Student: The target is a bacterial addiction module toxin of the HicA family, with this sequence: MPSLPVISASDAVRALQRLGFIVVRQRGSHIILRKGSQGCVVPNHREIKTGTLAGLLKQGGVSISDFINALSS

The starting binder is an antibody Fv: VH: QVQLVQSGAEVKKPGSSVKVSCKASGGTSTNYTDSWVRQAPGQGLEYLGEVDNEFGIENYNKKFKGRVTITADKSTSTAYMELSSLRSEDTAVYYCARTNHPLYEDLGPLQYWGQGTMVTVSS VL: DVVMTQSPLSLPVTLGQPASISCRSSQSLVPIQGGNNLNWFQQRPGQSPRRLIYKVSTRSSGVPDRFSGSGSGTDFTLKISRVEAEDVGVYYCMQDGHDPYTFGQGTKLEIK

Predicted complex (target, then binder):
């Protein structure tokens, strides 16, 4: 099982958008994305801790392998 | 149309706590954010924090150093704000505000406002 | 915290004349995507605040079209094309692009 990298909010948002999420709103330092009935929140940080990234992917119903594939396109 | 009705005015001693309620009626949205803003007499508006049942976001203004707790009871459509370790400078009108919005449309913050609750901290 | 600076702080206006209120933020309010995180509120004497405008220029429901907002980045303006007696009150800008959300000091609009 591939491990999650340390990435920026910009990279995370771009990968989620490739997976069909859209940015709905930014509330302060939180970027809110939706895909149908699924949603997740990305903290607007230069480096997102891997535990935080894993949590937001689970919130959005996104598998780690699908996310890593979307990062490397 | 959403209406927000807050609990009545309170007079408190320094060092105590106050809990203000805000009950919503009307509207069709099941997803919303409940925010709290205060206004000291003759002064401007100050954001305290908010709680979100849509994405699980909780945001607090760090100025209050953990003295503020914002909660919501979705079953009664009621939000609460508790401020602890009260000081005379906490004397203010406390407002709740709510944003109801469709899932895919940004309707902005602080869309509906309650009538305000005066909290007086007598020294 | 992001500082929101309003100008002027006191604005006496003759009925029927235009009014303009400036708001400047200490940091950019451009989000990662979408419109700028700048909002305008009105507080009439003795009343709760009421939102007039969100996302710089979008009027809230029920707000007359004589109110308009403009600007981007750090500089924003609220305009009232023809001031009416009911417009008396204090106007606040507010940003929701940085934590915590912060308000300007307020601009008191009075009929002279």
């Amino acid at each position: 099982m591939p491990s999650l990298p340390v990435i920026s909010a910009s990279d995370a948002v771009r990968a989620l958008q490739r997976l069909g999420f859209i940015v709905v709103r930014q509330r302060g330092s939180h970027i809110i994305l939706r895909k149908g009935s699924q949603g997740c929140v990305v903290p607007n940080h230069r480096e997102i801790k891997t535990g935080t990234l894993a949590g937001l992917l689970k919130q959005g119903g996104v598998s780690i392998s699908d996310f890593i594939n979307a990062l490397s396109s | 149309q959403v209406q927000l009705v807050q609990s009545g005015a309170e007079v408190k001693k320094p060092g105590s706590s106050v809990k203000v309620s805000c009950k919503a009626s009307g509207g069709t949205s099941t997803n919303y954010t409940d925010s709290w803003v205060r206004q000291a007499p003759g002064q401007g508006l100050e954001y305290l924090g908010e709680v979100d049942n849509e994405f699980g976001i909780e945001n607090y203004n760090k100025k209050f150093k953990g003295r503020v707790t914002i909660t919501a009871d979705k079953s009664t459509s009621t939000a609460y704000m508790e401020l602890s370790s009260l000081r005379s400078e906490d004397t203010a009108v406390y407002y709740c505000a709510r944003t109801n919005h469709p899932l895919y449309e940004d309707l902005g913050p602080l869309q509906y406002w309650g009538q305000g609750t005066m909290v007086t901290v007598s020294s | 915290d992001v500082v929101m600076t309003q100008s002027p702080l006191s604005l006496p206006v003759t009925l029927g004349q235009p009014a303009s209120i400036s708001c400047r933020s200490s940091q950019s309010l451009v989000p990662i995507q979408g419109g700028n995180n700048l909002n305008w509120f009105q507080q009439r004497p003795g009343q709760s605040p009421r939102r007039l405008i969100y996302k710089v220029s979008t009027r809230s429901s029920g707000v007359p079209d004589r109110f308009s907002g403009s600007g981007s980045g750090t500089d924003f303006t609220l305009k009232i094309s023809r001031v009416e007696a009911e417009d008396v009150g204090v106007y606040y800008c507010m940003q929701d692009g940085h934590d915590p959300y912060t308000f300007g000091q307020g601009t008191k609009l009075e009929i002279k």

Where do they meet?

Tutor: Mostly along the target's strands and the loop containing its Gly28 and Ser29. The heavy chain reaches target Arg25, Arg27, Arg34 and Val41, while the light chain gathers around target Gln26 and that loop. Numbering runs sequentially along each chain. All structures and binding effects here are inferred by computation, not observed. Each trial is compared with the reference, the best design so far.

Student: The first trial is light P31S, in CDR-L1, where the proline rests against target Gln26. What happens?

Tutor: Predicted binding is essentially unchanged, so the starting design remains the reference. Serine only grazes target Gln26, and light Gln33 loses its hydrogen bond to target Gln17. New heavy-chain packing against target His30 and Gly39 may compensate.

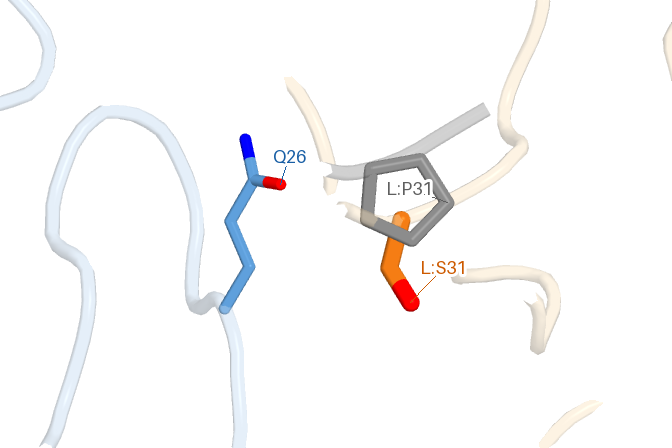
Light P31S beside target Gln26, with the old side chain gray, the new one orange and target residues blue. Dashes in these pictures mark polar contacts in a single prediction; some don't hold up in repeat predictions, and the text doesn't count them.

Student: What about light H98N? That CDR-L3 histidine just brushes target Gly28.

Tutor: It ranks about the same and is not kept. Asparagine makes equally little contact. The pose shifts, with heavy Leu103 leaving target Arg34 for Gly39 and Cys40, but gains and losses seem to cancel.

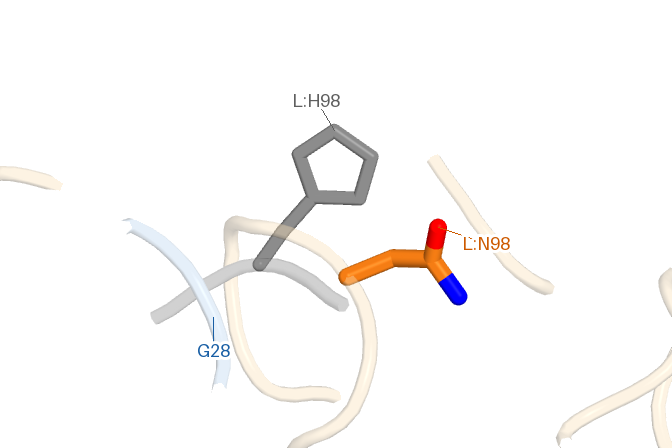
Light H98N with target Gly28.

Student: Next door is light G97L. The glycine has only faint contact with target Gln26, Gly28 and Ser29.

Tutor: Predicted binding is improved, and this becomes the reference. Leucine lies against target Gln26, and its backbone hydrogen-bonds to that of target Gly28. It probably fills space that glycine leaves empty, and it may also steady the loop.

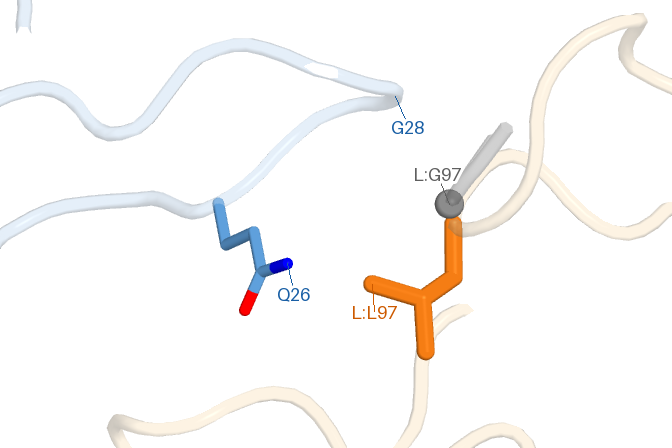
Light G97L with target Gln26 and Gly28.

Student: Heavy I57V trims a CDR-H2 side chain that sits against target His30 and Val41. Does that matter?

Tutor: The mutation is predicted to be harmless, though it is not carried forward. Valine touches the same residues, so isoleucine's extra carbon appears dispensable.

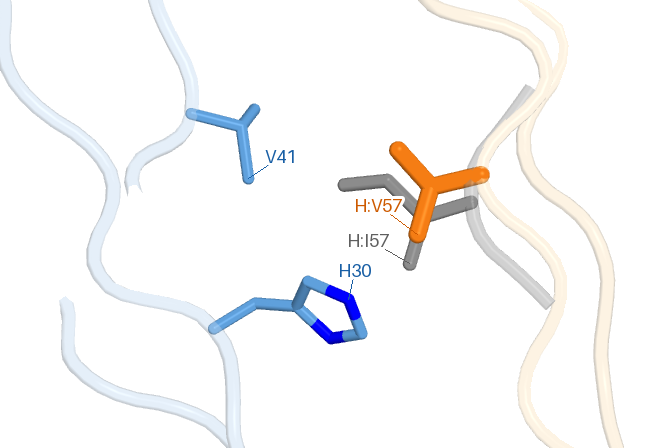
Heavy I57V with target His30 and Val41.

Student: In CDR-H3, heavy D106Y replaces an aspartate that leans on target Arg25 and forms a salt bridge with it.

Tutor: This ranks worse, so aspartate stays. Tyrosine still touches target Arg25 but cannot pair with its charge. Light Asp96 also loses its salt bridge to target Arg27 and its backbone hydrogen bond to target Gly28. The cost may come from that wider disturbance as much as from the missing charge.

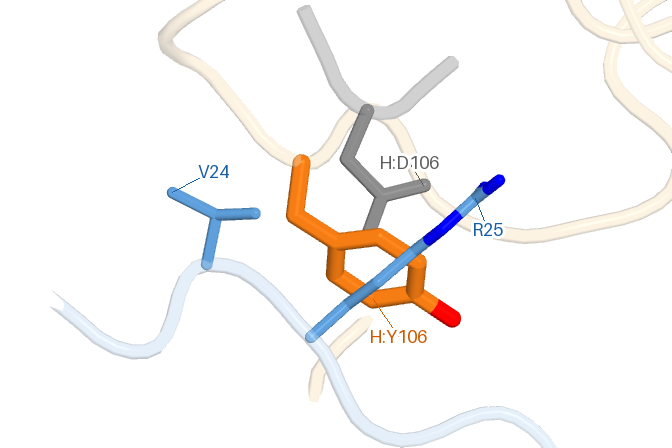
Heavy D106Y with target Val24 and Arg25.

Student: How does heavy F55E fare? That CDR-H2 ring covers target Gly39, Cys40, Val41 and Gln59.

Tutor: Predicted binding is about unchanged, and the reference keeps phenylalanine. Glutamate finds no lasting partner. However, the backbones of heavy Pro102 and Leu103 gain hydrogen bonds to target Arg25, which may offset the lost packing.

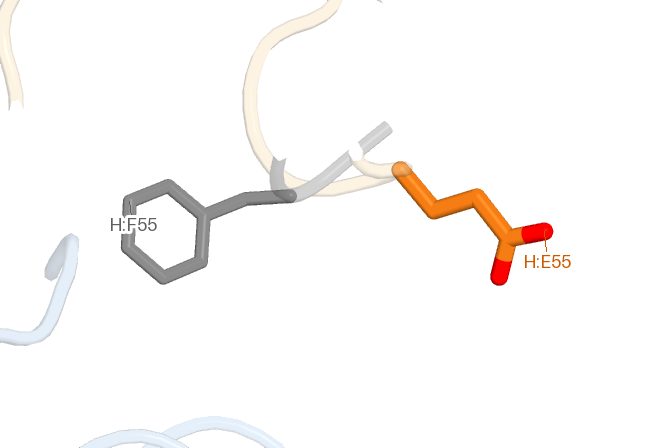
Heavy F55E, with the old binder laid onto the new pose and no target residue close enough to draw.

Student: Heavy N59R lengthens a CDR-H2 residue that scarcely reaches target Ser29.

Tutor: It ranks level with the reference and is set aside. Arginine hydrogen-bonds to the backbone of target Arg27, and both touches and hydrogen-bonds to target His30. Meanwhile heavy Phe55 and Ile57 give up some packing, so this looks like an even exchange.

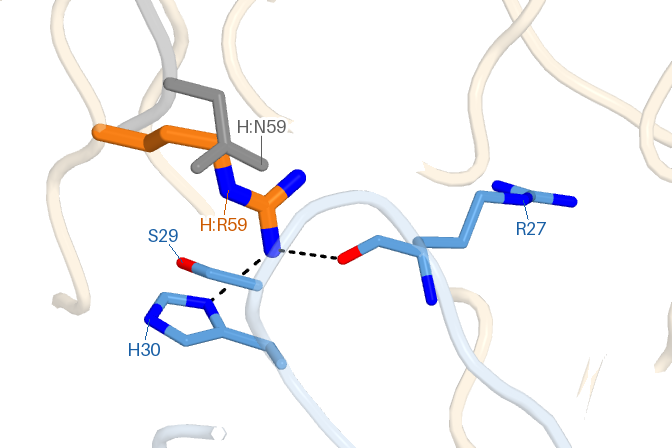
Heavy N59R with target Arg27, Ser29 and His30.

Student: And the charge reversal beside it, heavy E58R? The glutamate skims target His30.

Tutor: By the model, the variant is about as likely to bind, and the reference stands. Arginine makes no stable target contact, which suggests that this position is too peripheral for its charge to matter.

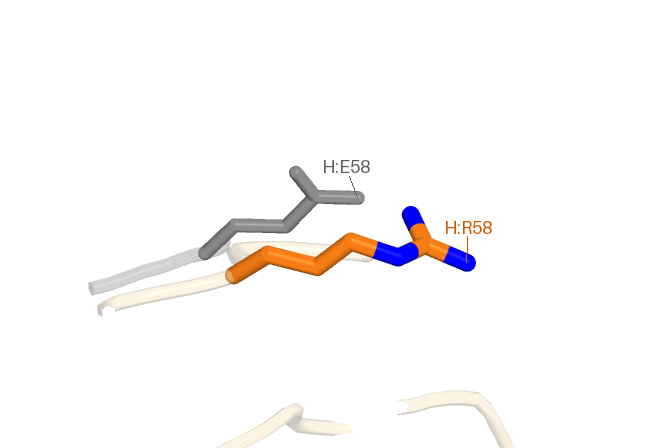
Heavy E58R, with no target residue near enough to show.

Student: Heavy L110F changes a CDR-H3 leucine that has no consistent contact with the target.

Tutor: Predicted binding is greatly improved, and the mutation joins light G97L in the reference. Phenylalanine itself only brushes target Arg27, too little to explain the gain. Elsewhere, heavy Glu54 gains a salt bridge to target Arg34, heavy Phe55 reaches target Ile32, and heavy His101 settles against target Arg25, although heavy Asp106 loses its bridge to that arginine. The ring may brace CDR-H3 in a way that seats the surrounding interface better.

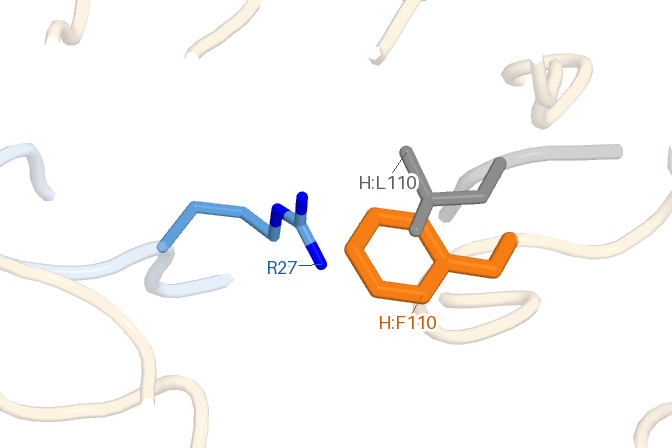
Heavy L110F with target Arg27.

Student: What does heavy S35K do? This CDR-H1 serine is in marginal contact with target Arg27.

Tutor: It is predicted to be very harmful and is dropped. Lysine has no steady target partner, the pose moves, and salt bridges vanish between heavy Glu50 and target Arg27 and between heavy Glu54 and target Arg34. A long, positive side chain probably both crowds and repels target Arg27.

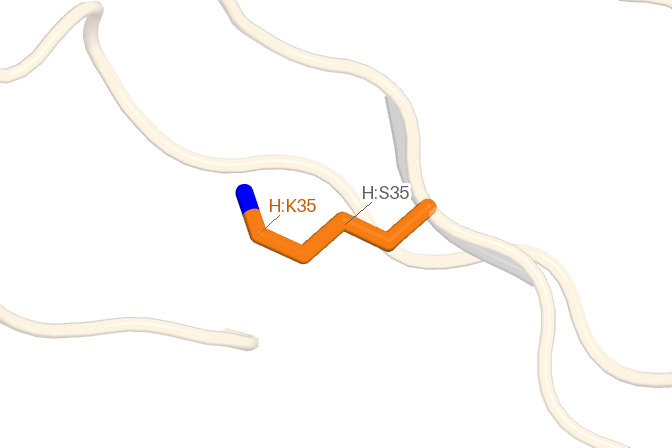
Heavy S35K, with the old binder overlaid on the new pose and no target residue within drawing range.

Student: Heavy E54D shortens the CDR-H2 acid that pairs with target Arg25 and Arg34.

Tutor: Predicted binding is much the same, so glutamate remains. Aspartate forms the same salt bridges, suggesting that these flexible arginines can accommodate either length.

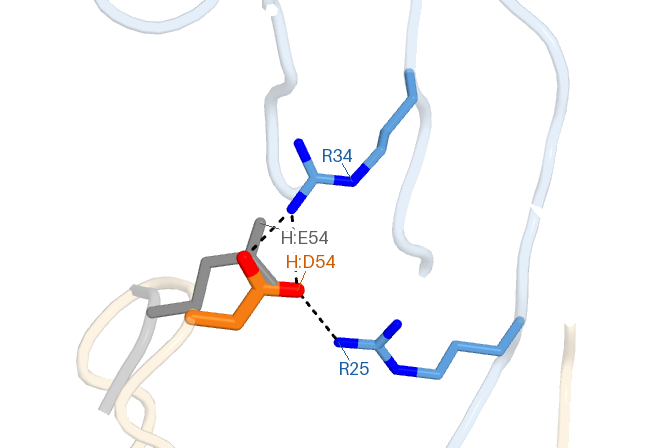
Heavy E54D with target Arg25 and Arg34.

Student: What about heavy H101Y, at the CDR-H3 histidine lying against target Arg25?

Tutor: The model makes this design far less likely to bind, and it is not kept. Tyrosine retains the packing and adds hydrogen bonds to target Arg25 and Arg27, so its own contacts do not explain the drop. Its bulk may strain the fit elsewhere: heavy Phe55 loses target Cys40, and light Tyr101 loses its hydrogen bond to target Gly28.

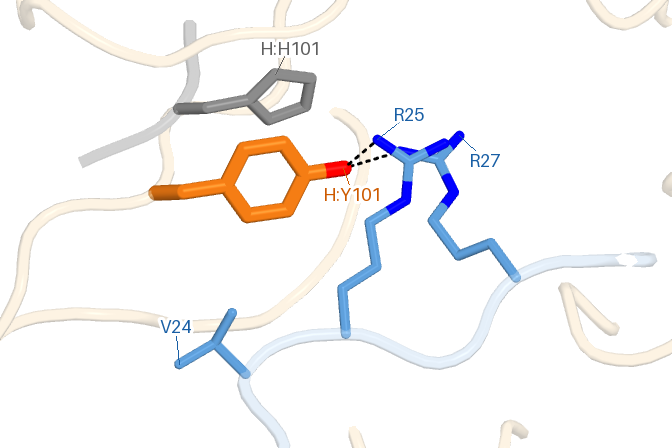
Heavy H101Y with target Val24, Arg25 and Arg27.

Student: And if heavy H101Q replaces that same histidine against target Arg25?

Tutor: That is predicted to be harmless, with no clear gain, so histidine stays. Glutamine rests on target Arg25 and hydrogen-bonds to it, while target Arg27 trades a salt bridge with heavy Glu50 for one with heavy Asp106. A medium-sized polar side chain seems sufficient, even without a ring.

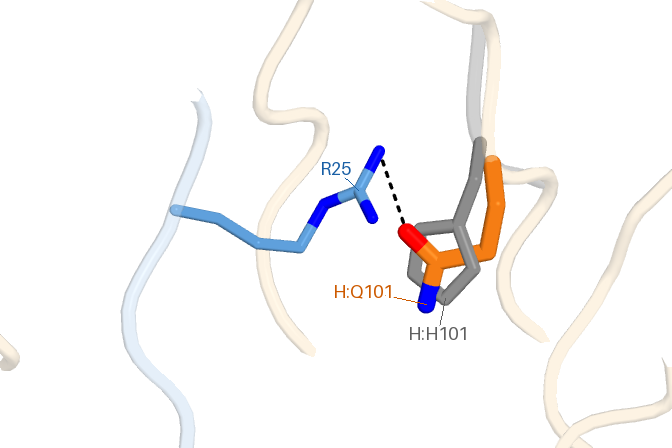
Heavy H101Q with target Arg25.

Student: Heavy H101G removes the side chain facing target Arg25 altogether.

Tutor: Predicted binding is reduced, and the reference holds. Glycine has no persistent target contact, heavy Leu103 lets go of target Arg34, and heavy Tyr104 loses its hydrogen bond to target Gly36. Taken together, the variants suggest that this position needs enough side chain to reach target Arg25, but less bulk than tyrosine.

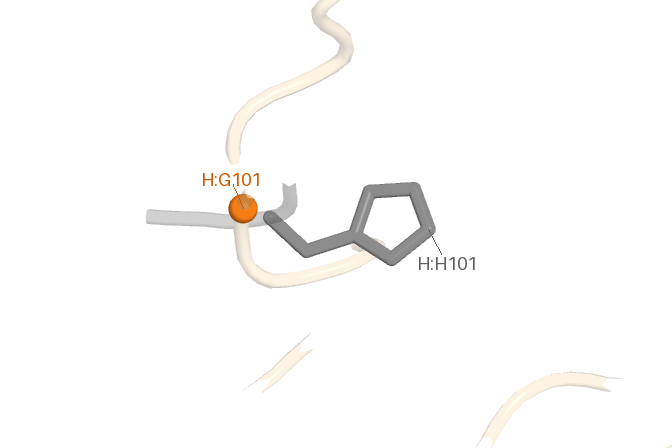
Heavy H101G, with the old binder superimposed on the new pose and no target residue close enough to appear.

Student: Further along that loop is heavy L103G. The leucine lies against target Arg34 and hydrogen-bonds to it through its backbone.

Tutor: The ranking hardly moves, and leucine is retained. Glycine loses the packing but preserves the hydrogen bond, so the side chain appears to contribute little.

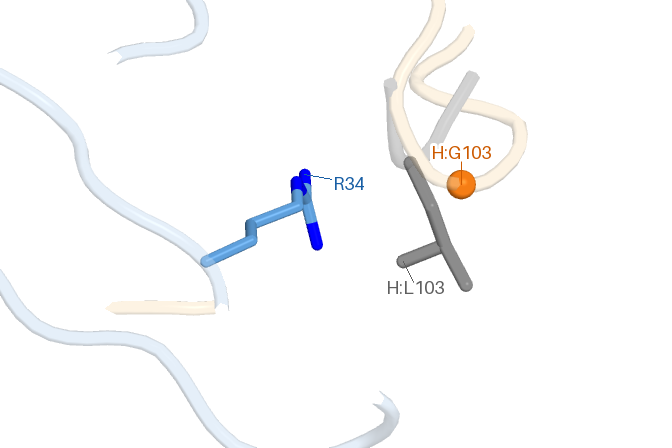
Heavy L103G with target Arg34.

Student: Light P31N returns to the proline resting on target Gln26. How does it compare?

Tutor: It ranks better and becomes the reference. Asparagine maintains the packing that serine largely gives up, and nearby light Gln33 gains a hydrogen bond to the backbone of target Val23. Replacing the rigid proline may let CDR-L1 adjust while still reaching target Gln26, although the serine trial has a different reference.

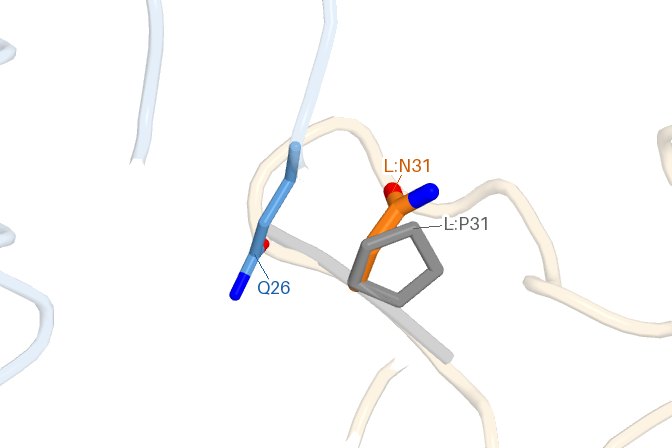
Light P31N with target Gln26.

Student: Light N31Y then swaps that asparagine against target Gln26 for an aromatic residue.

Tutor: The swap is predicted to be harmful, so asparagine stays. Tyrosine also contacts target Gln26, but the hydrogen bond from light Gln33 to target Val23 disappears. The larger ring probably nudges the loop out of position.

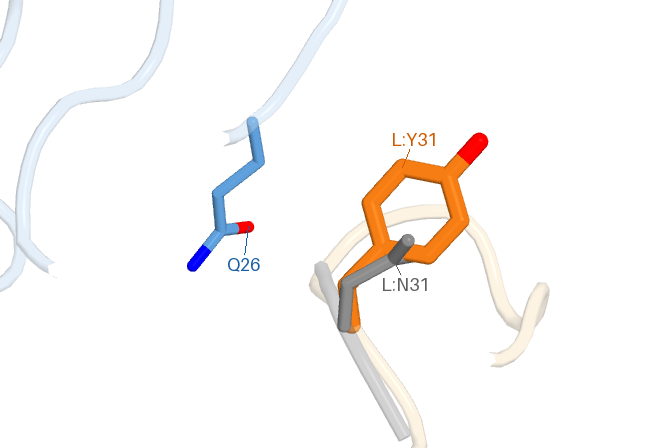
Light N31Y with target Gln26.

Student: What about light L97V? That leucine also sits against target Gln26.

Tutor: Predicted binding is sharply reduced, and leucine is kept. Valine only grazes target Gln26, Gly28 and Ser29, much as glycine does, and light Tyr101 loses its hydrogen bond to the backbone of target Gly28. Hydrophobicity alone seems insufficient: valine is shorter and branches closer to the backbone, so it probably lacks the reach.

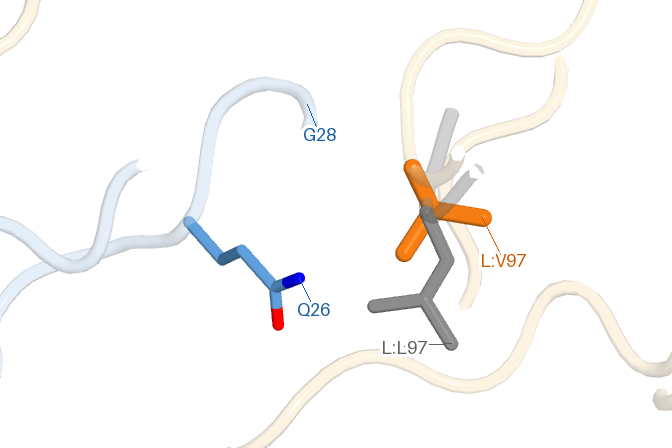
Light L97V with target Gln26 and Gly28.

Student: Which design is best overall?

Tutor: The one combining light G97L/P31N with heavy L110F. It ranks far better than the start, and its interface is predicted with confidence. Its sequence is: VH: QVQLVQSGAEVKKPGSSVKVSCKASGGTSTNYTDSWVRQAPGQGLEYLGEVDNEFGIENYNKKFKGRVTITADKSTSTAYMELSSLRSEDTAVYYCARTNHPLYEDLGPFQYWGQGTMVTVSS VL: DVVMTQSPLSLPVTLGQPASISCRSSQSLVNIQGGNNLNWFQQRPGQSPRRLIYKVSTRSSGVPDRFSGSGSGTDFTLKISRVEAEDVGVYYCMQDLHDPYTFGQGTKLEIK

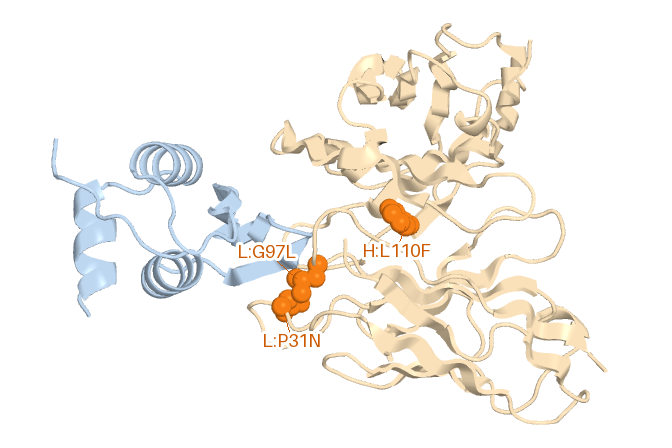
The whole final complex, with the target pale blue, the binder pale orange and side chains that differ from the start as orange spheres.

Student: So what does this target want from a binder?

Tutor: The predictions favor a close fit around target Gln26, with leucine at light 97 and asparagine at light 31. Hydrogen bonds to the target's backbone accompany that fit: light Gln33 to target Val23, light Asn37 to target Gln26, and light Asp96 and Tyr101 to target Gly28. No trial mutates those supporting residues.

They also favor acidic partners for the target's arginines. Heavy Glu50 and light Asp96 pair with target Arg27, and either acid at heavy 54 pairs with target Arg34. Beside target Arg25, the preference is for histidine or glutamine at heavy 101, and aspartate over tyrosine at heavy 106. Phenylalanine at heavy 110 gives the largest predicted gain, apparently indirectly. Heavy Phe55 and Ile57 cover the patch around target Val41, though, like heavy Leu103, each tolerates the replacement tried.

The predictions argue against lysine at heavy 35, tyrosine at heavy 101, heavy 106 or light 31, and side chains that fall short, namely glycine at heavy 101 and glycine or valine at light 97. Added hydrogen bonds alone do not ensure better predicted binding, so judge each mutation by what happens across the whole interface.